Side-chain swaps in a minibinder against a Bacteroidota lysozyme

The surface this binder covered on a Bacteroidota lysozyme was mostly helical, with a small hydrophobic patch bordered by polar and charged side chains and a few loops. Every structure and binding outcome described here was computed, and none was measured.

Target sequence: MAKITTVSDQCLQLIEQFECGGNVGKYLAAYKCPAGVWTIGIGTTVYPNGQKVKAGDIATKEQAYEYLQHDLQTTEVLVDSYTTDKVNQHQFDALVSFAYNVGTGALKGSTLLKKVNVNPADPTIRAEFNKWVNGGGKVLPGLIKRRAAEADLYFS

Starting binder sequence: SELRVDKNVLQDLIDVLRSLGAMLANGEGDPAEVEAFFERTGRLIVEQIAKLMRVYREAKAAQQ

Predicted starting complex, target first:
Amino acid sequence: MAKITTVSDQCLQLIEQFECGGNVGKYLAAYKCPAGVWTIGIGTTVYPNGQKVKAGDIATKEQAYEYLQHDLQTTEVLVDSYTTDKVNQHQFDALVSFAYNVGTGALKGSTLLKKVNVNPADPTIRAEFNKWVNGGGKVLPGLIKRRAAEADLYFS
Amino acid sequence: SELRVDKNVLQDLIDVLRSLGAMLANGEGDPAEVEAFFERTGRLIVEQIAKLMRVYREAKAAQQ
Repeated sequence: MAKITTVSDQCLQLIEQFECGGNVGKYLAAYKCPAGVWTIGIGTTVYPNGQKVKAGDIATKEQAYEYLQHDLQTTEVLVDSYTTDKVNQHQFDALVSFAYNVGTGALKGSTLLKKVNVNPADPTIRAEFNKWVNGGGKVLPGLIKRRAAEADLYFS
Repeated sequence: SELRVDKNVLQDLIDVLRSLGAMLANGEGDPAEVEAFFERTGRLIVEQIAKLMRVYREAKAAQQ
């Protein structure tokens, strides 16, 4: 069986759901995110060539997915390095989505990762995803939904 | 903060590259897979350095 080092389309679709409401078509022209950063497609702020997204930039849907796949490459490499070869594709997908949103350093230090490395089938892993729901010092309903979706993917 | 996360990312990628180099030196793993990971990881390191240099230059420009 091939080693799992890249996410499946399920990871891309989950990230699209929570970054642009499942409709990348609304975000093909550059827009400012809530933090004021020029963004395009599914949360892309820096293109694969290293240039920043700027006002007036346009992408196709296919380019938006290609940019997301590129944006995920560092997270994929690091999640692969943090985990054993015992995680399956859905578990890898969920961990990459999680680390992309909360940071690879946060995953690296988490009880979530420790439990995954002890036994990736441990049912208490779901609760570890659900701990990560704070943004700006308060619980955010959108993060509750996102963590639940990631846990569902992990155990699917 | 985000800057500290970026520092850890570069260091972790360097550690991955070091591990891949050790695998090559020891003849471990499938050669094609190890080579592909080495090349991918190296490219990602160059990209992270470029991102950090842009942040550095922007910060220096803002101090004028």

The 64-residue binder met the target with two helices. Each variant was built on the best design so far and compared with it, and swaps were carried forward only where I say so.

The first variant put tryptophan in place of Phe37 and isoleucine in place of Leu44, both on the binder's second helix. Phe37 had rested against target Thr5, and Leu44 against target Gln73 and Val77. The modelled interface deteriorated, and the binder could not be placed reliably. Either the larger ring or the beta-branched isoleucine may have fitted poorly.

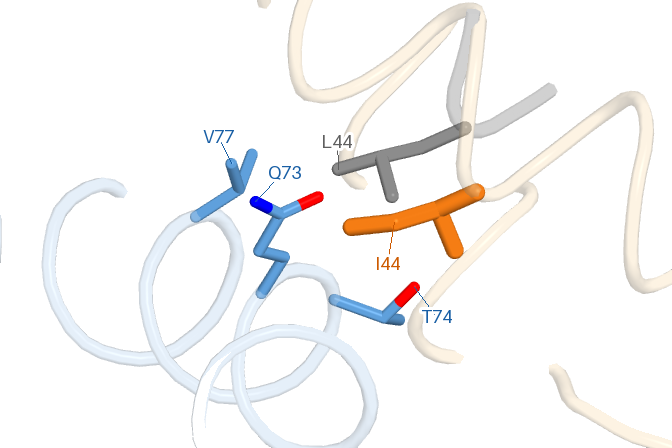
Isoleucine (orange) in place of Leu44 (gray), overlaid on the earlier pose, with target Gln73, Thr74 and Val77 (blue). Here and below, any dashes link polar atoms that lie close in one sampled model; only those that persist from model to model count as bonds in the text.

Next came arginine in place of Phe37, the neighbor of target Thr5. The modelled interface improved greatly, and the swap was kept. Arg37 formed a salt bridge with target Asp80, while binder Arg40 lost its bridge to target Glu76. A long, positive side chain probably suited this spot because it could reach the aspartate.

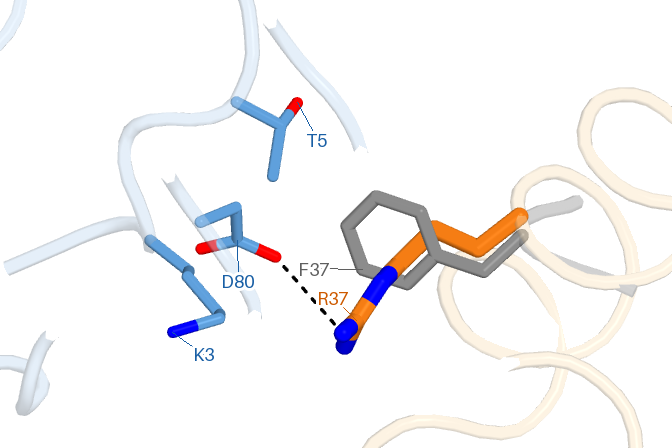
Arginine in place of Phe37, with target Lys3, Thr5 and Asp80.

With histidine in place of Arg37, the partner of target Asp80, the modelled interface deteriorated. His37 lay against target Val77, and binder Arg40 picked up contacts with target Glu76 and Val77. These apparently could not make up for the lost bridge, which a shorter, mostly neutral histidine is poorly equipped to form.

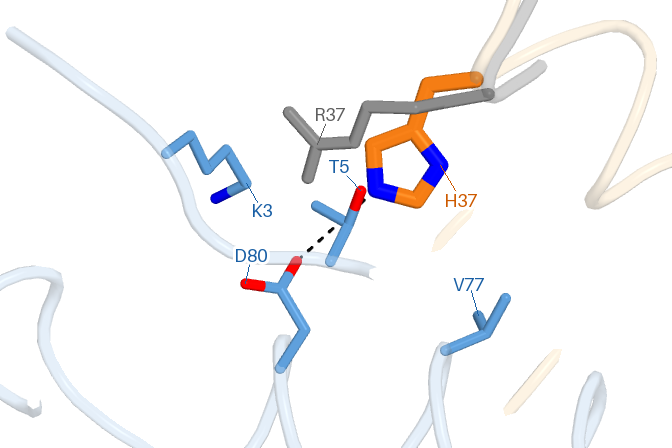
Histidine in place of Arg37, with target Lys3, Thr5, Val77 and Asp80.

Another variant combined proline in place of Arg37, which bridged to target Asp80, with arginine in place of Glu58, which grazed target Lys52 from farther along the second helix. The modelled interface deteriorated. Neither new residue held a contact, and the missing bridge, a proline-strained helix or repulsion from the lysine could each have contributed.

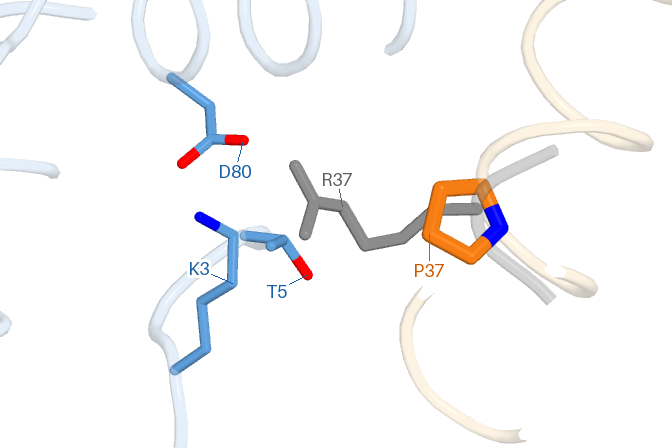
Proline in place of Arg37, with target Lys3, Thr5 and Asp80.

On the first helix, glutamine went in place of Asp6, which had no lasting contact with the target. This improved the modelled interface and was carried forward. Gln6 made no steady contact either. Binder Arg40 regained its bridge to target Glu76, but the contacts offer no direct explanation for the gain.

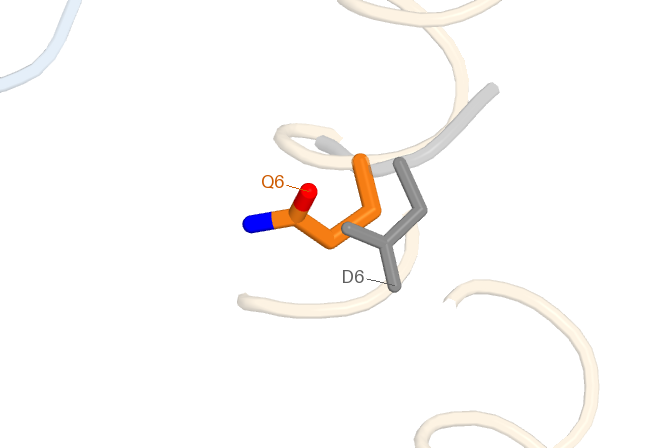
Glutamine in place of Asp6, with no target residue nearby.

Valine in place of Arg37 again changed the partner of target Asp80, and the modelled interface deteriorated. Val37 did not engage the target, binder Leu13 left target Val77, and binder Arg40 released target Glu76. Valine presumably lacked both the reach and the charge for this position.

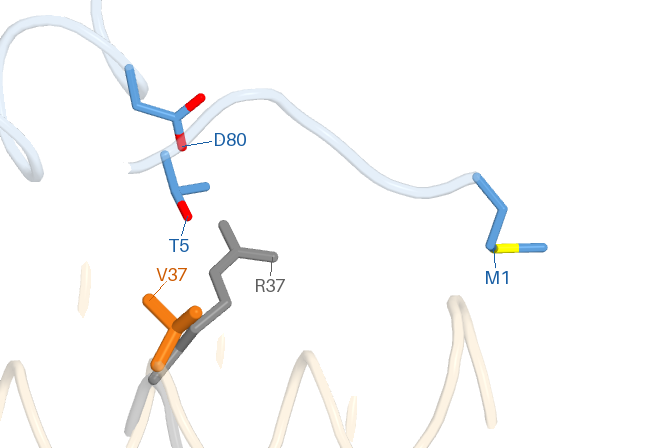
Valine in place of Arg37, with target Met1, Thr5 and Asp80.

Arginine in place of Pro31 and glutamate in place of Arg57 altered two second-helix positions without steady target contacts. The modelled interface stayed about the same. Neither new charge found a partner on the target, which likely explains the indifference.

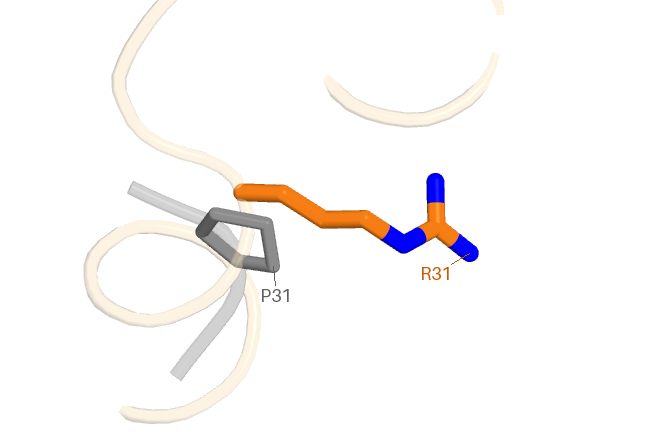
Arginine in place of Pro31, with no target residue nearby.

Threonine in place of Val46, another second-helix residue without a target partner, left the modelled interface essentially unchanged. Threonine is similar in shape to valine, and its hydroxyl gained no contact across the interface.

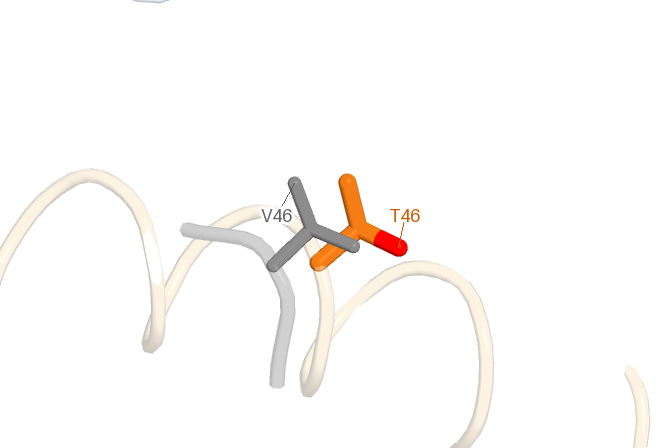
Threonine in place of Val46, with no target residue in range.

Aspartate in place of Glu33 shortened a second-helix side chain that had no stable hold on the target. The modelled interface held level. Asp33 kept the charge and stayed unengaged, and binder Leu13 lost touch with target Val77 at no evident cost.

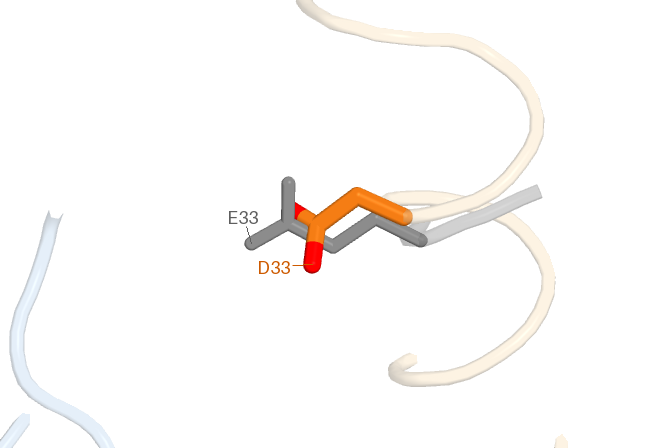
Aspartate in place of Glu33, with no target residue nearby.

Methionine then went in place of both Leu13 and Arg37. Leu13, on the first helix, had covered target Thr74, Val77 and Leu78, while Arg37 had paired with target Asp80. The modelled interface deteriorated sharply. Met13 retained target Thr74 and Leu78, Met37 only brushed the aspartate, and binder Leu44 lost target Val77. Losing the charge probably hurt, though the two swaps' effects cannot be separated.

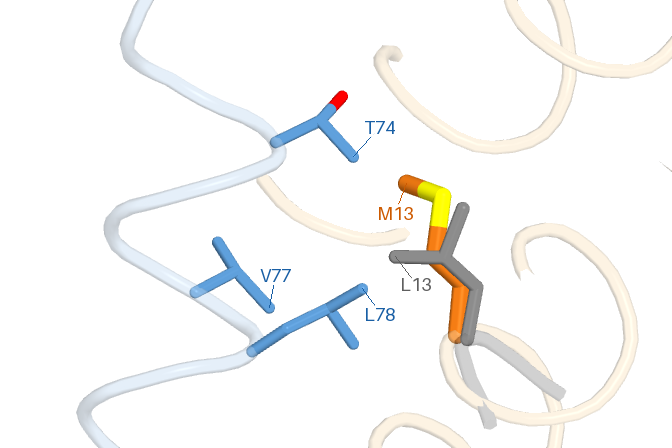
Methionine in place of Leu13, with target Thr74, Val77 and Leu78.

Alanine in place of Ser19, a first-helix residue with no regular target contact, made no real difference to the modelled interface. Ala19 was equally uninvolved, suggesting that the hydroxyl was dispensable, and binder Leu13 again slipped off target Val77.

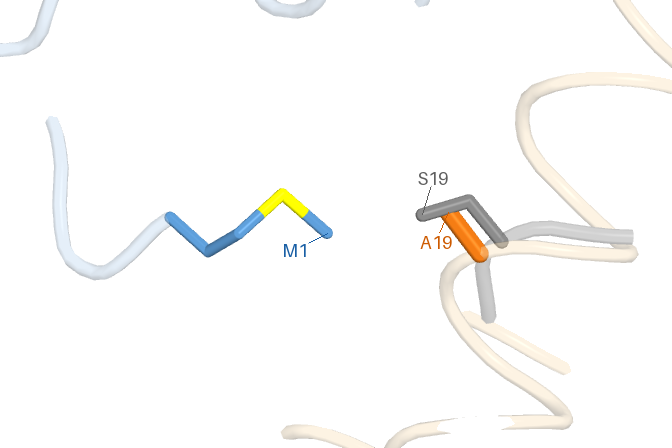
Alanine in place of Ser19, with target Met1.

Leucine in place of Arg40 came with valine in place of Leu52, both on the second helix. Arg40 had lain against target Gln73 and Val77 and bridged to target Glu76, whereas Leu52 had no steady contact. The modelled interface improved, and both swaps were kept. Leu40 only skimmed target Gln73 and Val77, Val52 found no partner, and binder Leu13 lost target Val77. The contacts do not explain the gain, and neither swap can be credited alone.

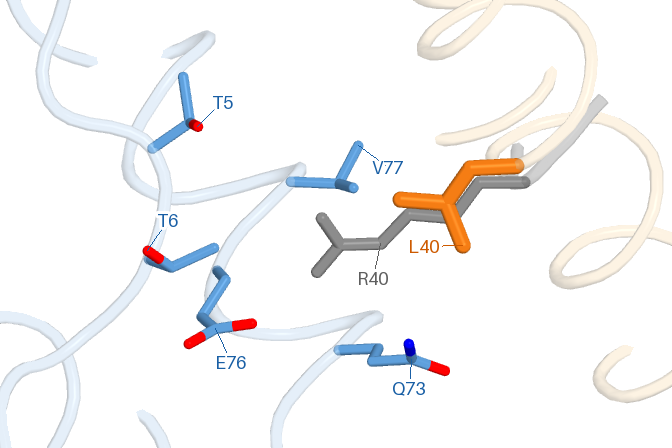
Leucine in place of Arg40, with target residues including Gln73, Glu76 and Val77.

Serine in place of Glu47 and aspartate in place of Glu58 shortened two second-helix residues. Glu47 had hydrogen-bonded to target His70, and Glu58 had formed a salt bridge with target Lys52. The modelled interface fared about as well as before. Both contacts disappeared, so they probably contributed little, as is common when water competes for polar groups.

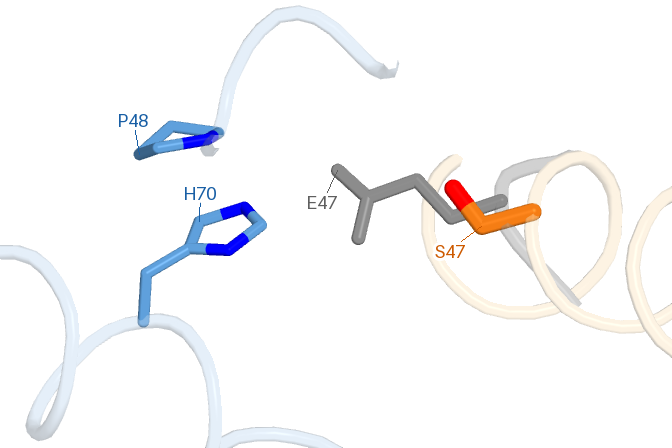
Serine in place of Glu47, with target Pro48 and His70.

Aspartate was tried in place of Leu44, which sat against target Gln73 and Val77. The modelled interface deteriorated severely, leaving no dependable binding pose. The likely cause was a short, charged group, costly to strip of water, where leucine had covered a nonpolar surface.

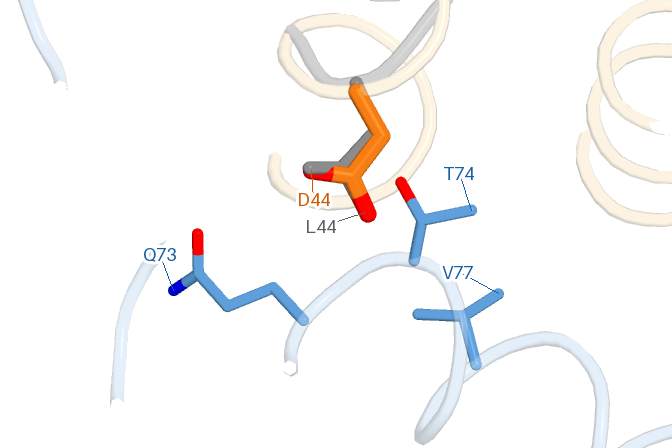
Aspartate in place of Leu44, overlaid on the earlier pose, with target Gln73, Thr74 and Val77.

With isoleucine in place of Glu33, which had no target partner, the modelled interface was much the same. Ile33 also made no steady contact, so its hydrophobic surface apparently went unused.

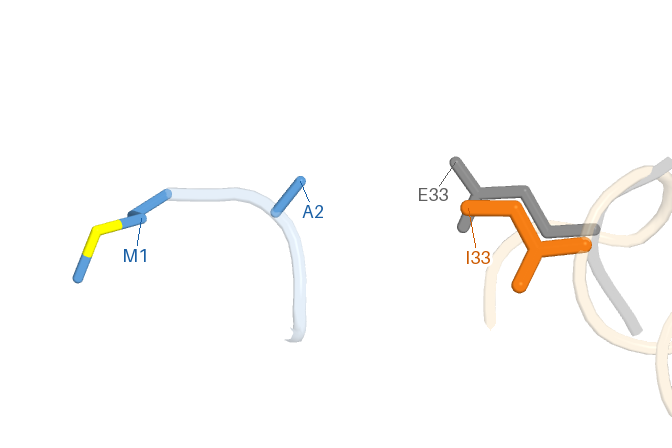
Isoleucine in place of Glu33, with target Met1 and Ala2.

Valine in place of Asp12 was paired with tyrosine in place of the unengaged Glu33. From the first helix, Asp12 had nestled against target Leu78 and Lys108, forming a salt bridge with that lysine and a hydrogen bond with target Tyr82. A large deterioration of the modelled interface followed. Val12 touched target Leu78 and Tyr82, Tyr33 reached target Thr5, and binder Val9 and Leu13 gained contact with target Leu78 and Val77, respectively. The added packing seemingly could not replace the aspartate's polar bonds, although the tyrosine may share the blame.

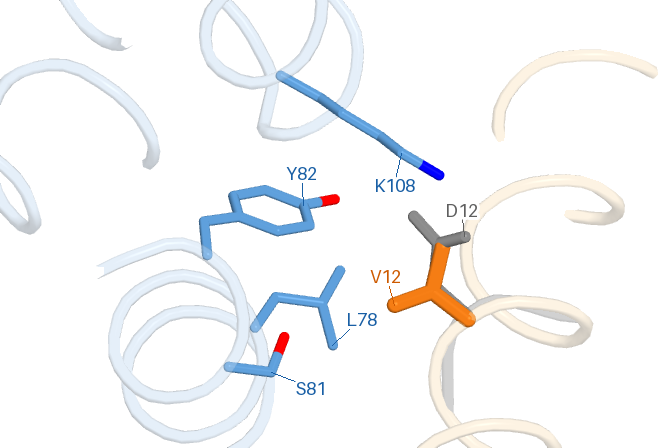
Valine in place of Asp12, with target Leu78, Ser81, Tyr82 and Lys108.

Leucine in place of Glu58 removed the charge that paired with target Lys52. The modelled interface neither improved nor deteriorated appreciably. Leu58 held no contact, again suggesting that this bridge mattered little.

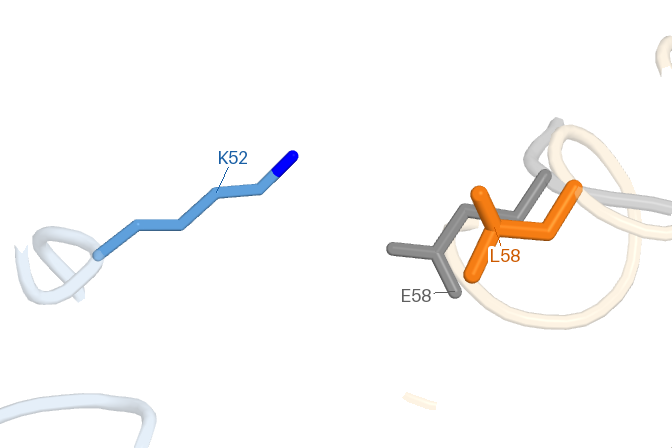
Leucine in place of Glu58, with target Lys52.

Tryptophan in place of Asp12 changed only the residue that met target Leu78, Tyr82 and Lys108. Here the modelled interface deteriorated greatly, and no convincing placement of the binder emerged. The bulky, uncharged ring could not form the salt bridge and may also have crowded the site.

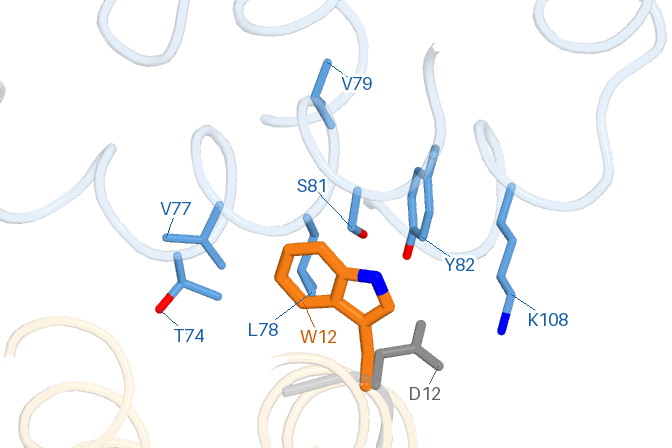
Tryptophan in place of Asp12, overlaid on the earlier pose, with target residues including Leu78, Tyr82 and Lys108.

Tyrosine went in place of Arg54, a second-helix residue in faint contact with target Val46 and Lys52. The modelled interface came out about even. Tyr54 leaned on target Lys52 and binder Arg43 gained a hydrogen bond to target Gln73, but binder Glu58 lost its bridge to the lysine. These changes may have been minor or may have cancelled out.

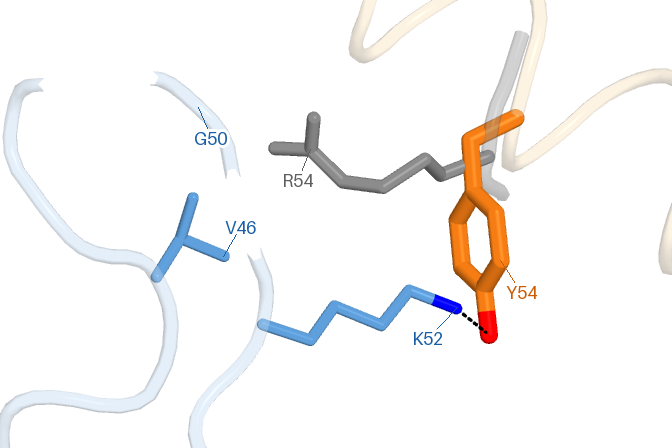
Tyrosine in place of Arg54, with target Val46, Gly50 and Lys52.

The best design overall carried glutamine in place of Asp6, arginine in place of Phe37, leucine in place of Arg40 and valine in place of Leu52. Its modelled interface was greatly improved over the start and was predicted with confidence.

Final binder sequence: SELRVQKNVLQDLIDVLRSLGAMLANGEGDPAEVEARFELTGRLIVEQIAKVMRVYREAKAAQQ

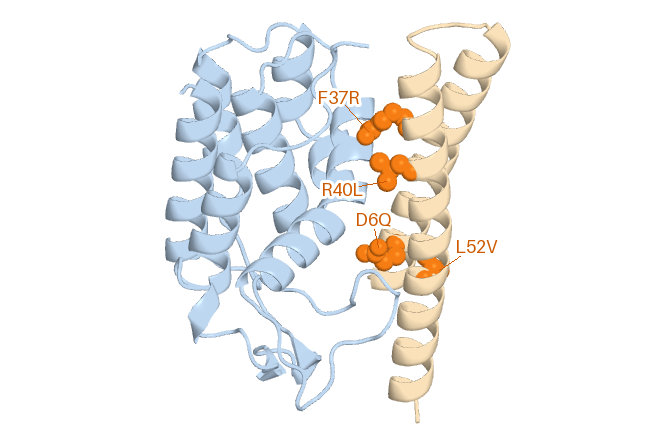
The final complex, with the target pale blue, the binder pale orange and the side chains that differ from the start as orange spheres.

The predictions favored a hydrophobic center flanked by two charged anchors. Binder position 12 did best with aspartate, which engaged target Tyr82 and Lys108, and position 37 with arginine, which reached target Asp80. In the center, binder Leu44 covered target Gln73 and Val77, Leu13 met target Thr74 and Leu78, and Val16 met target Val77. The case for a nonpolar side chain was clearest at position 44, since Leu13 was never changed alone and Val16 was never changed at all.

The predictions also favored binder Gln6 and the combination of Leu40 and Val52, for unclear reasons, and tolerated the loss of polar contacts with target His70, Lys52 and Glu76. They argued against a bulky or nonpolar residue at binder position 12, an uncharged one at 37, and a negative charge at 44.